The target was a type II toxin-antitoxin system VapC family toxin from Alphaproteobacteria.

Target sequence: MLLLDTCAVIWIAHGDPIRRPASGALTEPSRPDLAIFVSPMTAWEIAMLAAKNRISLSLNPEIWFDRFCALPGVTLARMPPSVLVASCSLPGSPPADPVDRILAATARAFGYTLVTRDRRLLDYGAEGHVRAMEC

Starting antibody Fv, numbered sequentially along each chain: VH: EVQLQQSGAELVKPGASVKLSCTSSGFTSTRDFIQWVKQRPEEGLEWIGRINLKLLMAKYDPKFQGKATITVDTSSNTAYLQLNSLTSEDTALYYCTRIDYEYGIVKQYWGQGTLVTVSA VL: DIQMTQSPASLSASVGETVTITCRASGNIYKYLSWFQQKQGKSPQLLVYSASNLADGVPSRFSGSGSGTQYSLKINSLQPEDFGTYYCQHYYSGPSTFGGGTKLEIK

Every structure and every effect on binding described here was computed, and none was measured.

The first mutant combined heavy-chain A58→G and Y103→F. The backbone of A58, in CDR-H2, hydrogen-bonded to target H14 and S56, while Y103, in CDR-H3, had no steady partner. As a result of the two swaps, predicted affinity decreased relative to the starting design, and the antibody could no longer be placed reliably on the target. Glycine may have loosened the backbone that made those bonds, though the pairing left the blame unsettled.

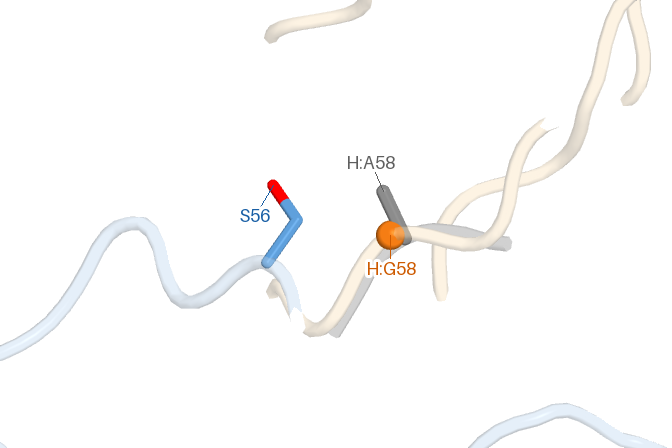
Heavy-chain A58→G near target S56, with the old side chain in gray, the new one in orange and the target in blue. Throughout, dashed lines are the polar contacts of just the one model drawn; only those that persist from model to model count as bonds in the text.

Heavy-chain M57→N replaced a methionine nestled among target A13, H14, L57 and W64. Following this swap, the target was predicted to be bound far worse than by the starting design. No trustworthy arrangement of the complex emerged. A short, polar amide was probably a poor substitute for a flexible, greasy side chain on this largely hydrophobic patch.

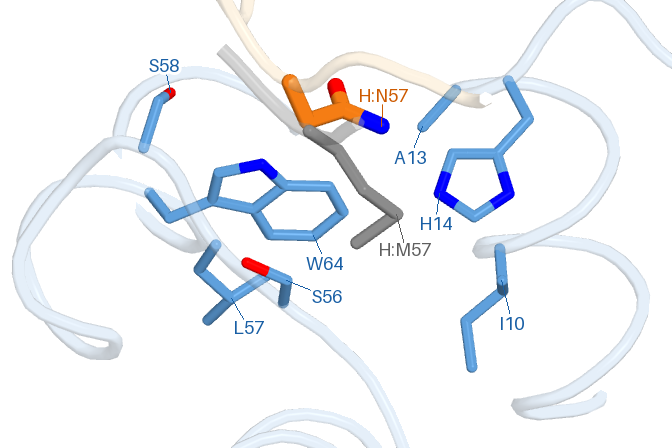
Heavy-chain M57→N among target A13, H14, L57 and W64.

Next door, heavy-chain L56→Y changed a residue that leaned on target L59. The computed verdict was inconsequential, and the starting design remained the current lead. The tyrosine kept target L59, reached R67 and made a backbone hydrogen bond to S58. Elsewhere, heavy-chain R50 gained a bond to the target G15 backbone, and heavy-chain T30 lost touch with target L71. There seemed to be room for a ring here, but little reward for it.

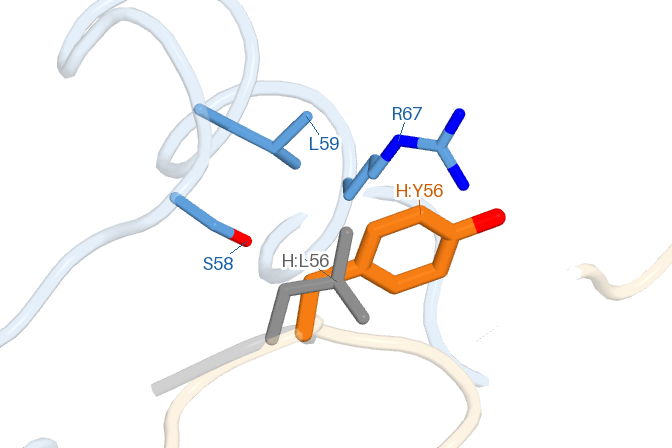
Heavy-chain L56→Y beside target S58, L59 and R67.

Heavy-chain A58→G was then paired with heavy-chain K59→N. The alanine had its backbone bonds to target H14 and S56, and the lysine lay against H14 while forming a salt bridge with target D16. Under these swaps, the modelled interface became weaker. The geometry was too uncertain to read new contacts, but a lost positive charge and a looser backbone were both plausible causes.

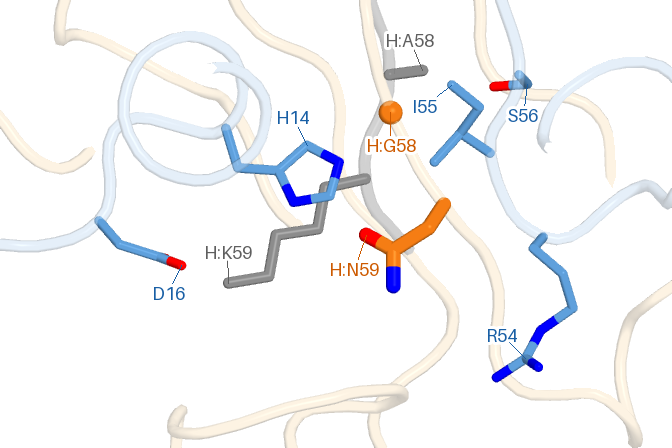
Heavy-chain K59→N and A58→G near target H14, D16 and S56.

Heavy-chain Y103→L altered a CDR-H3 residue with no lasting hold on the target. The swap had a neutral influence on predicted binding. Leucine found no steady partner either, although heavy-chain R50 picked up a contact with target H14. This side chain apparently lay outside the working interface.

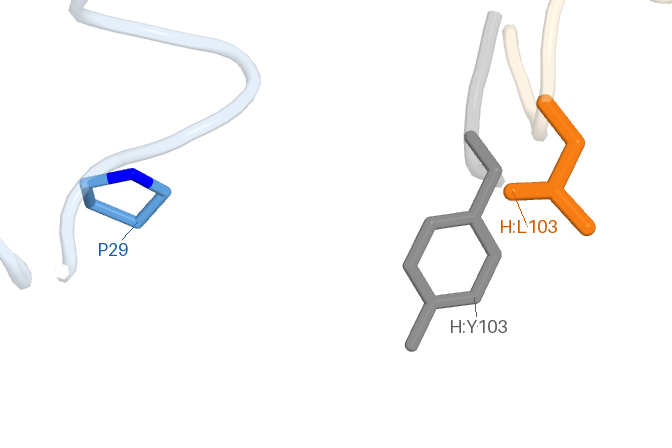
Heavy-chain Y103→L with target P29.

Heavy-chain K59→L, on its own, removed the lysine that rested on target H14 and paired with D16. As a result, computed affinity decreased, and the binding mode became uncertain. Leucine could offer hydrocarbon to the histidine but nothing to the aspartate. Together with the asparagine mutant, this suggested that the positive charge mattered.

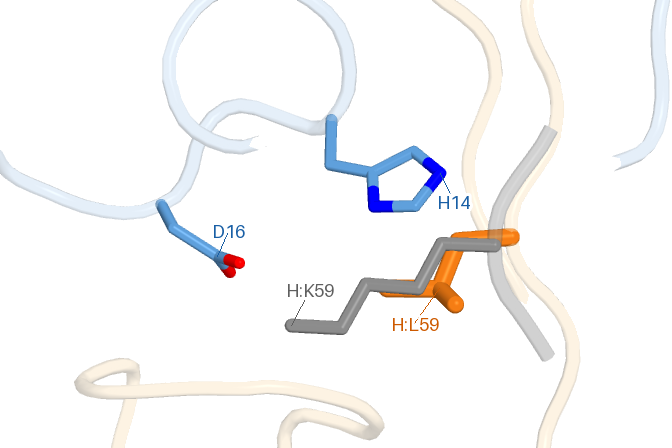
Heavy-chain K59→L opposite target H14 and D16.

Heavy-chain K54→F changed another CDR-H2 lysine, which engaged the target only through a backbone hydrogen bond to R67. Following the swap, the target was expected to be bound far better than by the starting design, and this mutant became the current lead. The phenylalanine kept the backbone bond and laid its ring against target R67 and L71. Covering the leucine and the arginine's long side chain probably outweighed the loss of a hydrogen bond from heavy-chain N52 to the target A13 backbone.

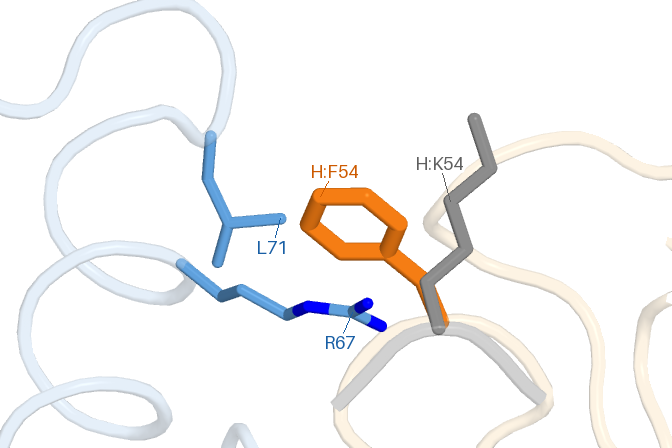
Heavy-chain K54→F beside target R67 and L71.

On that background came heavy-chain L55→F with light-chain Y92→F. The leucine sat among target A13, W64, R67 and F68, whereas the CDR-L3 tyrosine only grazed target D16, P17, R19 and R117. The predicted verdict was strongly detrimental. Heavy-chain F55 kept the old contacts and added target L71, but heavy-chain F54 lost L71 and heavy-chain M57 lost target A13. Light-chain F92 settled against target R117. The larger ring at heavy-chain 55 may have crowded its neighbours, although this mutant alone could not separate the swaps.

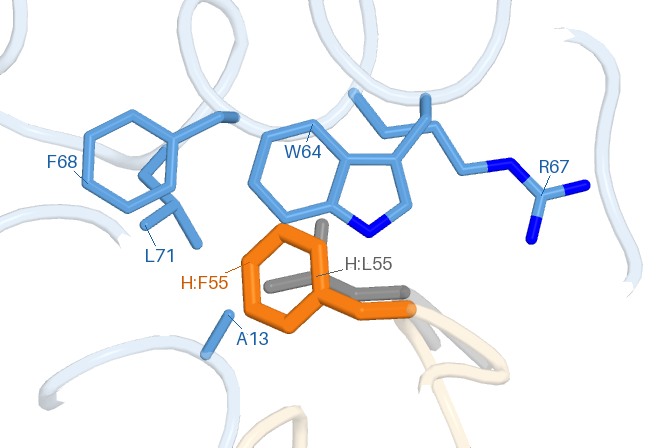
Heavy-chain L55→F among target A13, W64, R67, F68 and L71.

Heavy-chain T30→F was combined with light-chain Y92→I. The CDR-H1 threonine touched target L71, and the tyrosine had its glancing contacts around target P17 and R117. Under this pair, the interface was predicted to become weaker. The phenylalanine still met only target L71, and the isoleucine merely brushed D16 and P17. The contacts did not explain the loss.

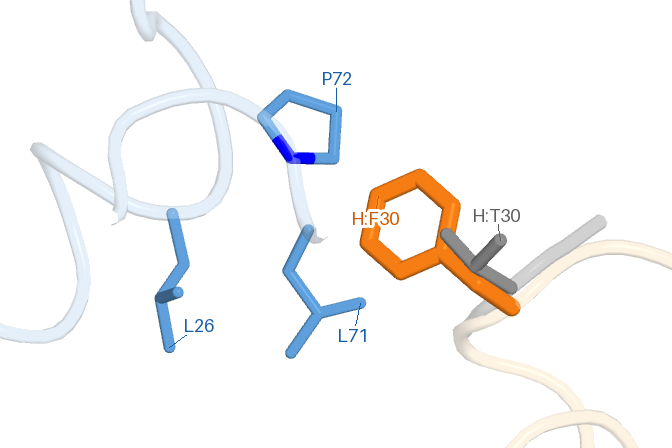
Heavy-chain T30→F near target L26, L71 and P72.

Light-chain Y32→N shortened a CDR-L1 residue that, in the current lead, lay on target P17 and hydrogen-bonded to the backbone of target I18. The swap neither favored nor disfavored modelled binding, and it was not kept. Asparagine retained the proline contact without the hydrogen bond, so neither that bond nor the ring appeared essential.

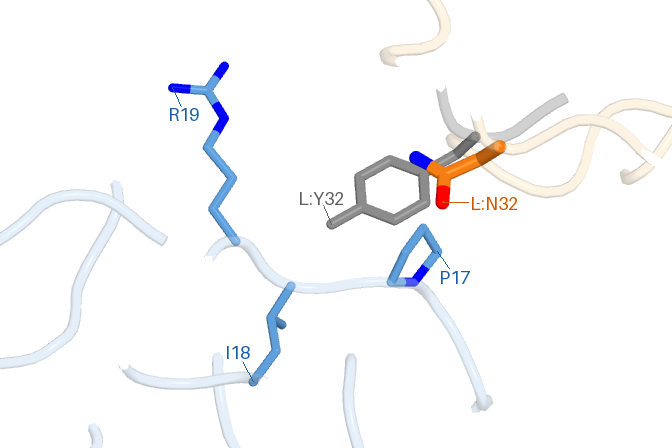
Light-chain Y32→N beside target P17, I18 and R19.

Heavy-chain S29→Y and light-chain S93→R replaced two serines that had no consistent contact with the target. As a result, predicted affinity increased, and both swaps joined heavy-chain F54 in the current lead. The tyrosine remained unengaged, while the CDR-L3 arginine stretched to target W11 and hydrogen-bonded to the backbone of target C135, despite approaching the like charge of R117. Heavy-chain N52 also regained its bond to target A13, and heavy-chain M57 reached target I55. The arginine's reach offered a plausible explanation, but neither swap was tested alone.

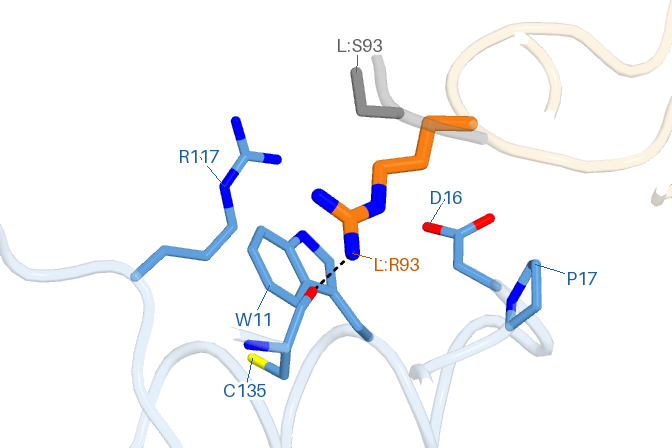
Light-chain S93→R near target W11, R117 and C135.

Heavy-chain F33→Y added a hydroxyl to the CDR-H1 ring that covered target A13, H14 and G15. Following this swap, the target was predicted to be bound worse than by the current lead. The tyrosine made a hydrogen bond to the target I12 backbone but came away from A13 and H14, and heavy-chain N52 lost its bond to A13. Accommodating the hydroxyl probably shifted a ring that had been well seated.

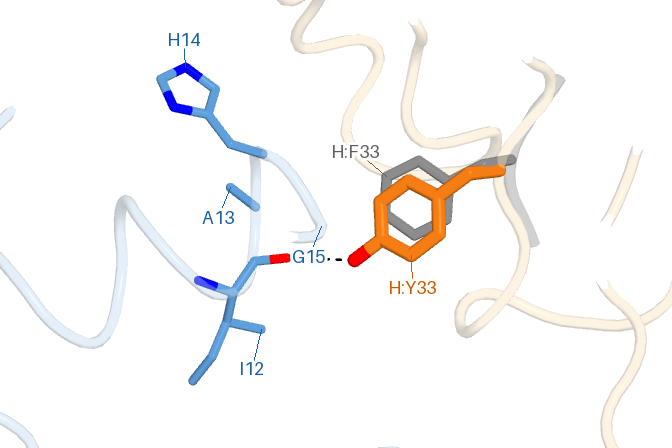
Heavy-chain F33→Y over target I12, A13, H14 and G15.

Heavy-chain R31→W replaced a CDR-H1 arginine that by then lay against target L26 and bonded to its backbone. The computed verdict was beneficial, and the mutant became the current lead. The indole settled among target I12, I36, F68, L71, P72 and V74, with a hydrogen bond to the P72 backbone. Heavy-chain Y29 now touched target A70 and heavy-chain L55 touched L71, although a few other CDR-H2 contacts lapsed. This hydrophobic hollow presumably suited a large aromatic better than it could a charged side chain.

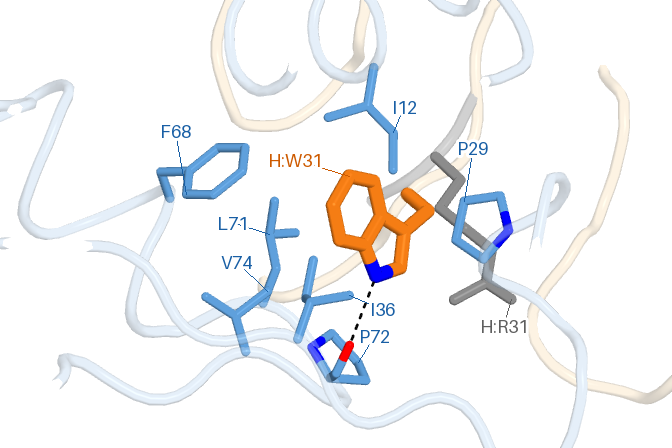
Heavy-chain R31→W among target I12, I36, F68, L71, P72 and V74.

Heavy-chain Y103→G removed the side chain from a position that still had no steady partner. Under this swap, the modelled interface became neither stronger nor weaker, and the current lead stood. Glycine made no regular contact itself. Heavy-chain Y101 reached target E28 and P32, and heavy-chain W31 reached L34, but these additions brought no evident benefit.

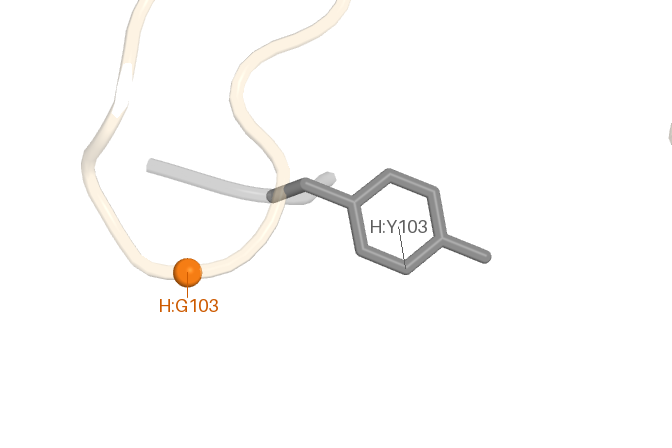
Heavy-chain Y103→G, with no target residue near enough to be drawn.

Heavy-chain W31→N was then tried together with heavy-chain Y103→G, taking the indole out of the hollow around target I12, F68 and P72 and removing the idle tyrosine. The pair had a neutral influence on predicted binding and was not carried forward. Asparagine hydrogen-bonded to the target I12 backbone and touched L71. Heavy-chain N52 and L56 recovered bonds to target A13 and S58, while heavy-chain Y29 and L55 lost contacts. Since the glycine had been neutral alone, polar bonds seemed able to compensate for the lost aromatic burial, at least on this background.

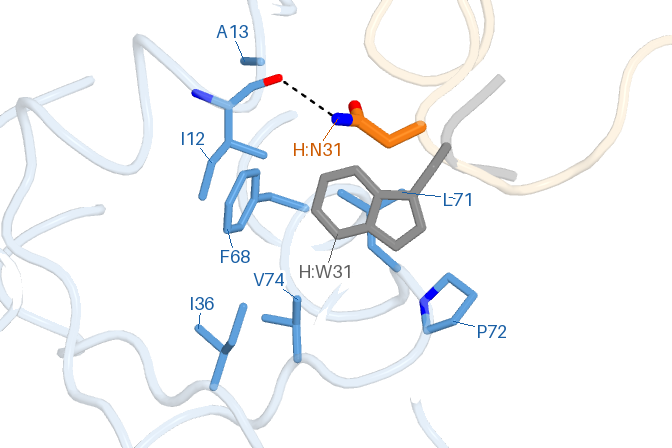
Heavy-chain W31→N near target I12, A13, F68, L71 and P72.

Heavy-chain W31→N was also paired with light-chain S96→W, changing the same buried indole and a CDR-L3 serine with no stable target contact. As a result, computed affinity decreased. The asparagine again met target I12 and L71, while the new tryptophan only skimmed target G15, and heavy-chain R50 lost its bond to that glycine's backbone. Comparison with the preceding mutant pointed toward bulk at light-chain 96 disturbing heavy-chain R50, though that swap was not isolated.

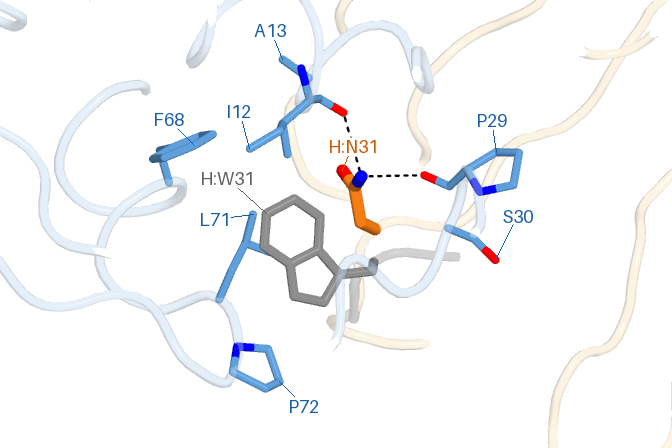
Heavy-chain W31→N with target I12, P29, S30, F68 and L71.

Light-chain Y92→F, this time alone, took the hydroxyl from a ring that rested on target R19 in the current lead. Following the swap, the target was expected to be bound about as well as before, so the tyrosine stayed. The phenylalanine moved to target P17 and L26. Light-chain R93 drew away from target R117 and bonded to the P17 backbone, while light-chain Y30 no longer lay against R19. This apparently even trade made heavy-chain L55→F the likelier cause of the large loss when the two had been combined.

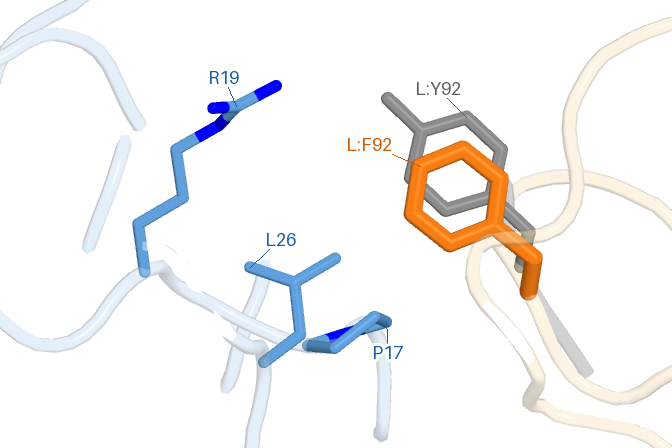
Light-chain Y92→F near target P17, R19 and L26.

The best design overall carried heavy-chain S29→Y, R31→W and K54→F with light-chain S93→R. It was predicted to bind far better than the starting design, through a confidently modelled interface.

Final sequence: VH: EVQLQQSGAELVKPGASVKLSCTSSGFTYTWDFIQWVKQRPEEGLEWIGRINLFLLMAKYDPKFQGKATITVDTSSNTAYLQLNSLTSEDTALYYCTRIDYEYGIVKQYWGQGTLVTVSA VL: DIQMTQSPASLSASVGETVTITCRASGNIYKYLSWFQQKQGKSPQLLVYSASNLADGVPSRFSGSGSGTQYSLKINSLQPEDFGTYYCQHYYRGPSTFGGGTKLEIK

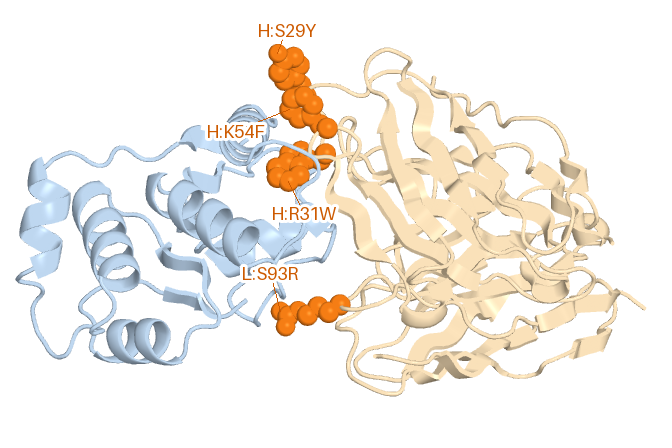
The whole final complex, with the target in pale blue, the antibody in pale orange and the side chains that differ from the start as orange spheres.

The predictions favored a binder that covered the target's hydrophobic surface around A13, W64, F68 and L71 with CDR-H1 and CDR-H2. The clearest gain came from an aromatic ring at heavy-chain 54, against target R67 and L71. Beside it, the preferred residues were leucine at heavy-chain 55 and methionine at 57, with an unsubstituted phenylalanine at heavy-chain 33 over target A13 to G15. Tryptophan bettered arginine at heavy-chain 31, although a hydrogen-bonding asparagine matched it in one combination. Target D16 was met by positive charges at heavy-chain 50 and 59, of which only the latter was tested. Heavy-chain Y29 and light-chain R93 were favored as a pair.

The predictions argued against a short polar residue at heavy-chain 57, an uncharged one at 59 and a hydroxyl on the ring at 33. Less certainly, because the swaps came in pairs, they also disfavored glycine at heavy-chain 58 and extra bulk at heavy-chain 55 or light-chain 96. Heavy-chain 56 and 103 and light-chain 32 tolerated the single swaps tried without gaining from them. Extra contacts alone were a poor guide to predicted binding, particularly when they came at the cost of packing already in place.